Designing a minibinder against a DUF3189 family protein

The starting design is a 77-residue minibinder that lays one strand alongside its target, a DUF3189 family protein from Alkaliphilus, and rests a helix against a target helix. All structures and outcomes here are computed, with no affinity measured.

Target sequence: MKYIYVFKKNDYAALLAAYIHLKMDYKHIKTKAIEPMKLFFMGIDHKLNEVYIIKSSCKIKILINILNGLATIFNHSIIIINLSKYDSFFYRINKKELNRSINKRMLEWRL

Starting binder: MKKKKRFNLTLINFKSRLKASMSDKEVERFVKRALKKLKKFGKDFGIDIDRVSFKRSDDESEIELQIDFYYDDDDDD

Co-folded model of the target and the binder:
Amino acid sequence: MKYIYVFKKNDYAALLAAYIHLKMDYKHIKTKAIEPMKLFFMGIDHKLNEVYIIKSSCKIKILINILNGLATIFNHSIIIINLSKYDSFFYRINKKELNRSINKRMLEWRL
Amino acid sequence: MKKKKRFNLTLINFKSRLKASMSDKEVERFVKRALKKLKKFGKDFGIDIDRVSFKRSDDESEIELQIDFYYDDDDDD
Repeated sequence: MKYIYVFKKNDYAALLAAYIHLKMDYKHIKTKAIEPMKLFFMGIDHKLNEVYIIKSSCKIKILINILNGLATIFNHSIIIINLSKYDSFFYRINKKELNRSINKRMLEWRL
Repeated sequence: MKKKKRFNLTLINFKSRLKASMSDKEVERFVKRALKKLKKFGKDFGIDIDRVSFKRSDDESEIELQIDFYYDDDDDD
């Protein structure tokens, strides 16, 4: 299975989601500017799923459509996680609420 | 407005069957088939797939797919 976290503005949220998914220590995430339109491999989880992030410079709906098309063409099982909710100014400045929201979603997905 | 915006999408190891052990000819054949399918798929959402290409990493352990596409940004969400 390939998990792909897509976002436009909140690089920290994408890194946080990937770190939580991979059960990595996220206390000291250094937010580095992420190159858009490039799929970054973040690691393999304990169930041997691949975890990726991608920053979109196009409409995120278009990126998701392209990724789903590629999965169909290549017969991949993918799960796309849209993190655009966290692009809002509220979540970009309020990391406590961001952490709470992402952790809650990860629990709901049993990751 | 009706300006087309162009993008390049870069994918690393997205398809497990696109192995670094494949020859350049095998990869090119795969990419050519993928381009055909992706162009057909893209017409359904109003995107134009211009080119699909590949690049090997410096240590040849990975193959990168590169997809050039464009669309009219009418913003009709």

In the binder's first strand, T10 makes backbone hydrogen bonds with target M37 and L39. The following loop sets F14 among target K2, L39, F74, H76 and I78. The binder's helix and third strand cover the target helix from I62 to F74. Each trial mutates the best design so far, called the template.

1. What does F14Y+D77N do? Prediction: binding is essentially unchanged. The binder's new Y14 hydrogen-bonds to target H76 and touches Y52, but loses I78, possibly an even trade. Binder position 77 has no lasting contact either way. The template stays.

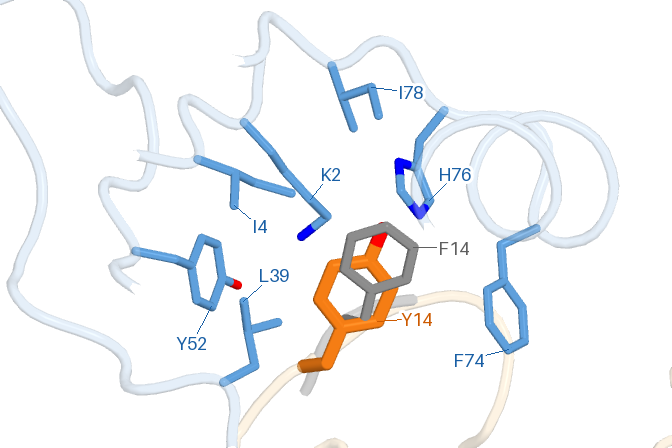
Binder F14Y near target K2, L39, Y52 and H76, with the old side chain gray, the new one orange and target residues blue. These views use one predicted model apiece and draw its polar contacts as dashes; the discussion ignores those that don't recur across predictions.

2. How does L65I+I67R fare in the binder's third strand? Prediction: affinity falls sharply. In the template, these residues touch target F74 and L70 respectively, but the variant cannot be placed reliably. Burying arginine's charge against leucine is a plausible cause, though neither mutation is tested alone. Both are discarded.

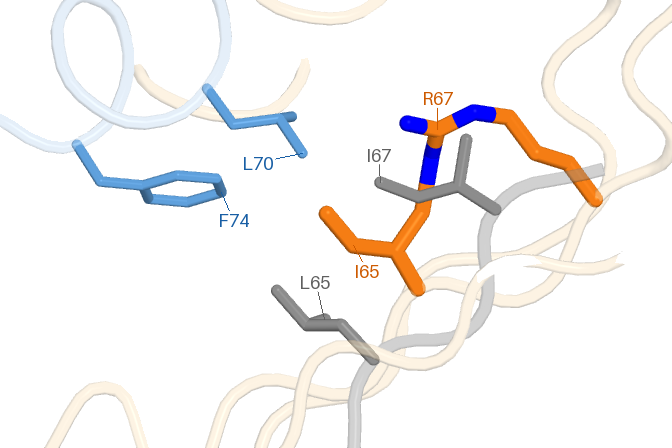
Binder L65I+I67R with target L70 and F74.

3. What about two aromatics, L11Y+L38F? Prediction: the variant ranks lower and is dropped. Binder Y11 keeps target L70 but swaps L39 for F74, while binder F38 adds target I66 to L70 and I73. Binder residues 9, 10 and 13 each lose a contact, suggesting that the extra bulk displaces the first strand and its loop.

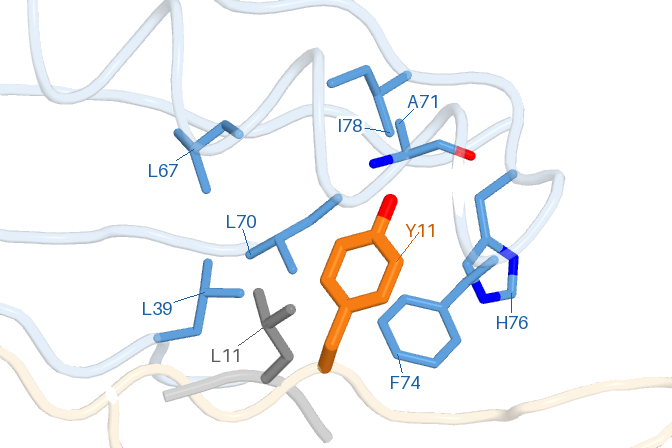
Binder L11Y near target L39, L70 and F74, with the old binder laid onto the new pose.

4. Does K37R+D73S make a difference? Prediction: binding stays about level, so the template stands. Arginine in the binder's helix leans on target I73 just as lysine does. Serine at binder position 73 gives up a salt bridge to target K59, which therefore looks dispensable.

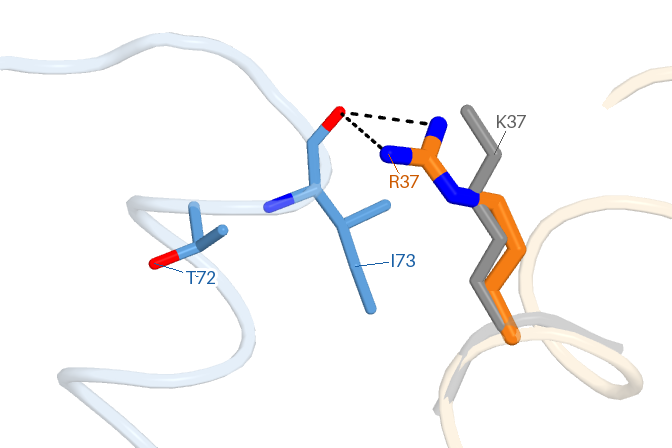
Binder K37R beside target T72 and I73.

5. What follows from the loop mutations I12L+D76G? Prediction: affinity hardly moves. Binder residue 12 loses its hold on target K38, and residue 76 its faint contact with target K59. Neither contact seems to carry much weight, and neither mutation is kept.

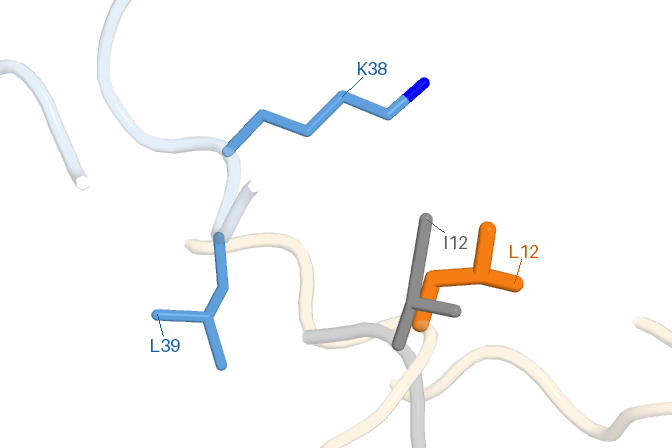
Binder I12L near target K38 and L39.

6. How does I49V+F54Y affect the binder's second strand? Prediction: the ranking is much the same. Neither position touches the target consistently, before or after. Binder F69 picks up target I62, with no evident benefit, and the template is retained.

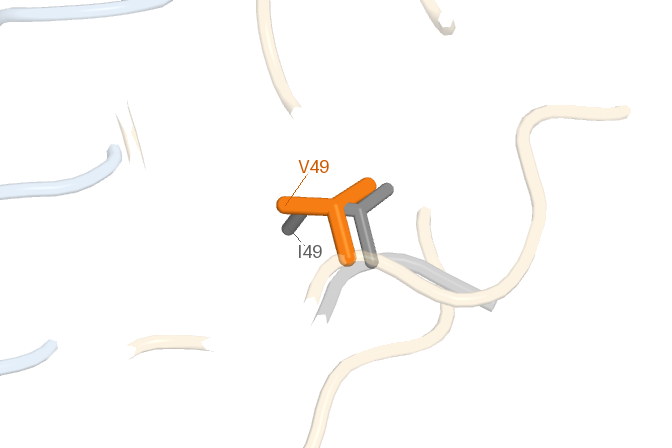
Binder I49V, with no target residue close enough to draw.

7. What happens with F14N+L38A? Prediction: binding is greatly reduced. The pair removes the binder's ring beside target L39, F74 and I78, and shortens the side chain covering target L70 and I73. No dependable pose emerges, probably because so much hydrophobic surface is lost. The blame cannot be divided, and both mutations are dropped.

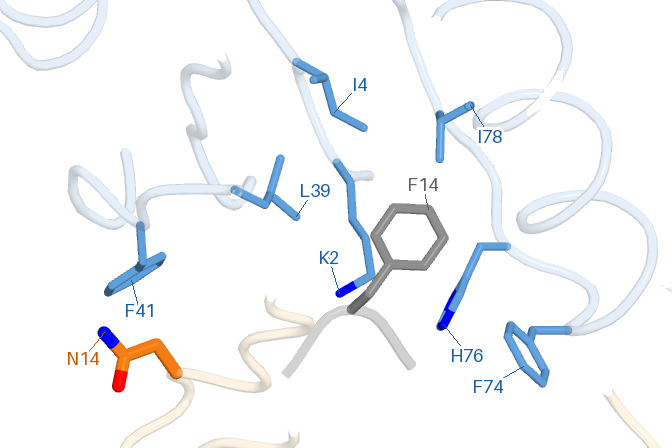
Binder F14N near target L39, F74 and I78, with the variant laid onto the earlier design's pose.

8. How does the loop respond to N13L+K15M? Prediction: binding is about the same. Binder residues 13 and 15 lose their backbone hydrogen bonds to target Y52 and H76, and the hydrophobic replacements find no stable partners. Those bonds appear optional. The template stays.

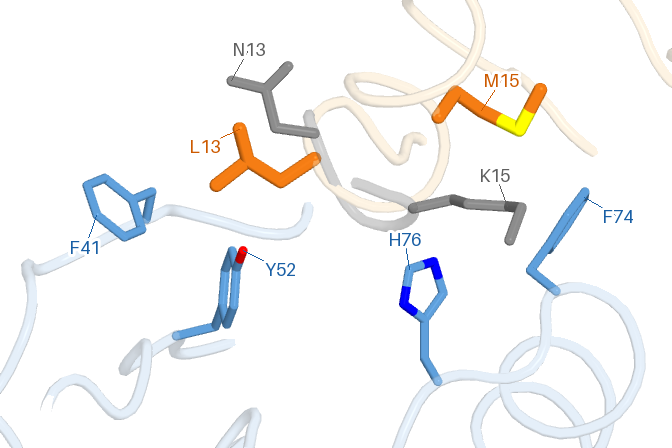
Binder N13L+K15M near target Y52, F74 and H76.

9. And N13H+K15R at the same positions? Prediction: affinity again holds steady. Binder H13 preserves the backbone bond to target Y52, while R15 exchanges the bond to target H76 for a salt bridge with target E50. An exposed charge pair competes with water, which may explain its small effect. Neither mutation is carried forward.

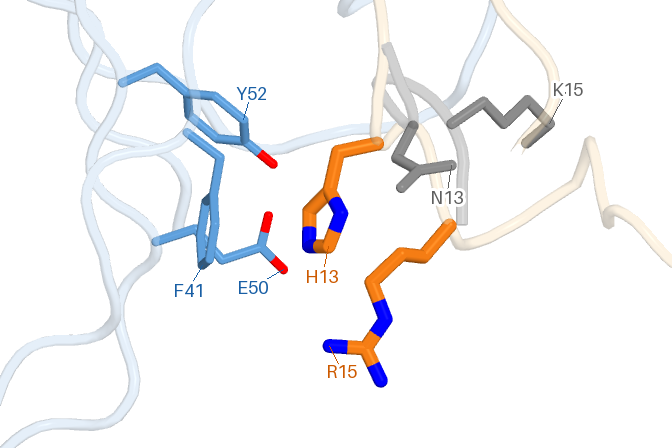
Binder N13H+K15R near target E50 and Y52, with the old binder laid onto the new pose.

10. What comes of F14Y+R17E+F45Y? Prediction: affinity rises, and this becomes the template. Binder Y14 again hydrogen-bonds to target H76 and touches Y52. In the same loop, E17 grazes target F74, where arginine had no regular contact, and Y45 in the binder's helix keeps target N65. F14Y brings no gain in trial 1, so the other mutations or the combination may be responsible.

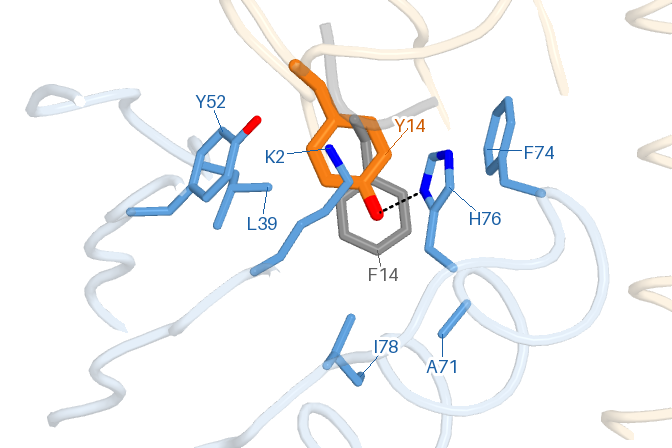
Binder F14Y among target K2, L39, Y52, F74 and H76.

11. Where does K15Q+D77K lead? Prediction: binding is unchanged, and the template is kept. Binder K15 now makes backbone bonds to target K2 and Y52 and touches target F41 and E50. Glutamine trades these for target F74, while binder Y14 gains target I4, an apparently balanced exchange. Binder position 77 remains out of contact.

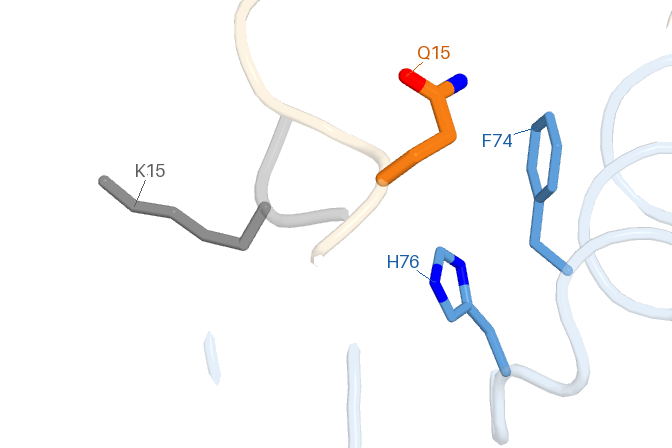
Binder K15Q near target F74 and H76, with the old binder laid onto the new pose.

12. What does F7Y+L9F do in the first strand? Prediction: binding is reduced, so the pair is dropped. Binder Y7 keeps target S57 and C58. Binder F9 retains target M37 and L63 and adds I54, I66, L67 and L70. The added contacts do not explain the decline, though the ring may crowd this site.

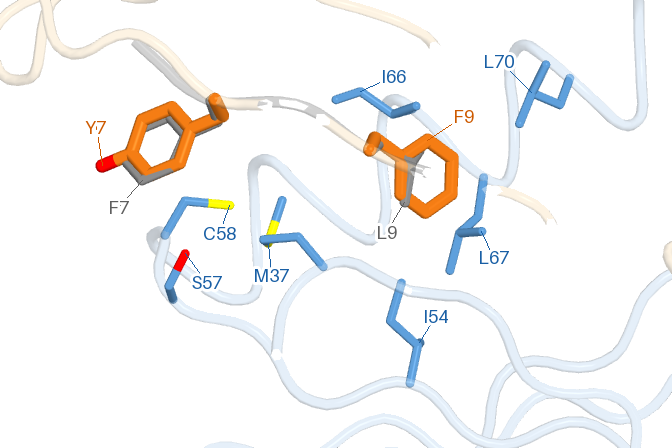
Binder F7Y+L9F near target M37, S57, C58, I66 and L70.

13. How does K15L+D77N compare? Prediction: the variant ranks higher and becomes the template. Binder L15 leaves lysine's partners for target F74, and Y14 gains target I4 and a backbone bond to target K2. Binder L9 and L11 lose target M37 and L70 respectively. Glutamine also reaches F74 in trial 11 without a gain, so nonpolar leucine may suit that ring better, although methionine shows no benefit on the earlier template. Binder N77 makes no lasting contact, but its contribution cannot be excluded.

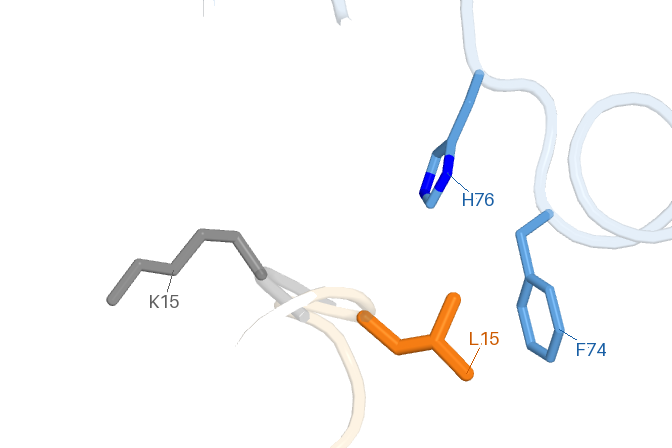
Binder K15L near target F74 and H76, with the old binder laid onto the new pose.

14. What is the effect of N8R+T10I? Prediction: binding is improved, and both join the template. Binder residue 8 still only brushes target M37, and I10 keeps threonine's backbone bonds and its contact with target K38. Isoleucine may fit lysine's hydrocarbon stem better, and binder D76 gains a salt bridge to target K59, but the contacts leave the cause unsettled.

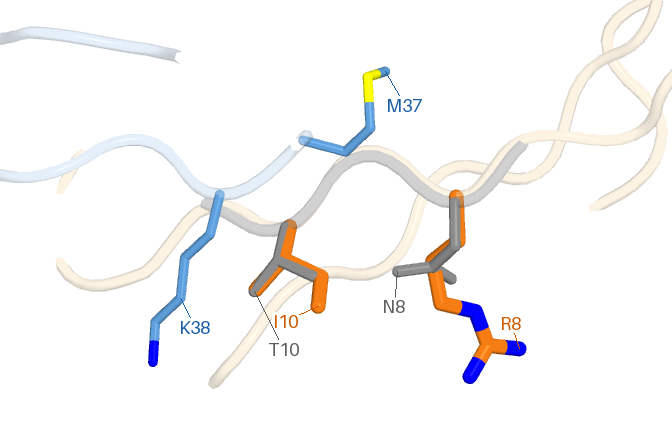
Binder N8R+T10I beside target M37 and K38.

15. What does A34M+D73E bring? Prediction: this variant binds better and is the new template. From the binder's helix, M34 settles against target F74, which alanine only skims. Binder residue 73 stays marginally in touch with target K59. Methionine's longer, flexible side chain is the likelier contributor, though it is not tested alone.

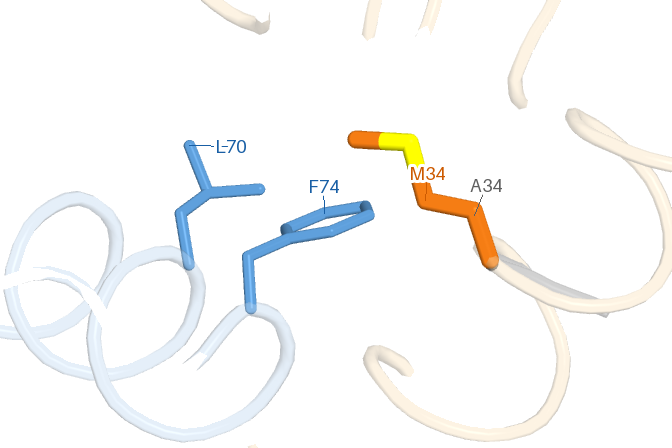
Binder A34M near target L70 and F74.

16. How does F7Y+E62S fare? Prediction: affinity is about the same, leaving the template in place. Binder Y7 touches target S57 and C58 as phenylalanine does, and binder position 62 stays off the interface. This tolerance of tyrosine points to L9F as the problem in trial 12, although the templates differ.

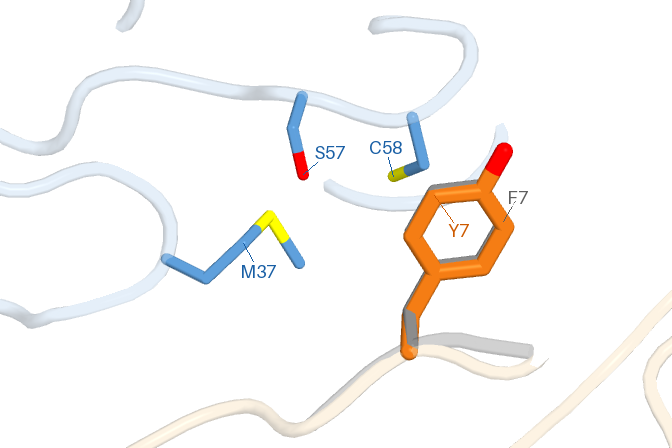
Binder F7Y near target M37, S57 and C58.

The best design comes from trial 15 and carries N8R+T10I+F14Y+K15L+R17E+A34M+F45Y+D73E+D77N. It is predicted to bind far better than the start, with a confidently modelled interface.

Final binder: MKKKKRFRLILINYLSELKASMSDKEVERFVKRMLKKLKKFGKDYGIDIDRVSFKRSDDESEIELQIDFYYDEDDDN

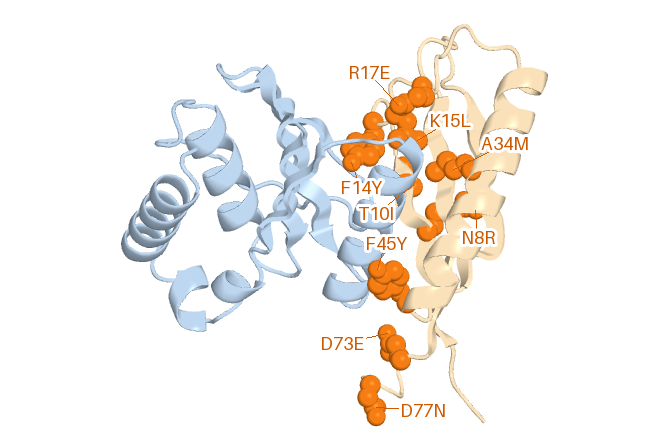
The final complex, with the target pale blue, the binder pale orange and side chains that differ from the start as orange spheres.

The predictions favor a binder that pairs its backbone with target M37 and L39 at position 10 and covers the target helix with nonpolar side chains. Binder L15, F30 and M34 gather around target F74, while binder L38 and I67 cover target L70. Binder I47, F69 and Y71 extend the contact toward target I66, I62 and C58. An aromatic residue suits binder position 14, next to target K2 and L39, and position 7 accepts phenylalanine or tyrosine. In the final model, binder E17 hydrogen-bonds to target H76 and binder Y45 rests on target N65.

The warnings all come from paired mutations. The predictions disfavor larger rings at binder positions 9, 11 and 38, a charge at 67, and shrinking 14 and 38 together. Salt bridges around the rim appear to matter less than a close hydrophobic fit.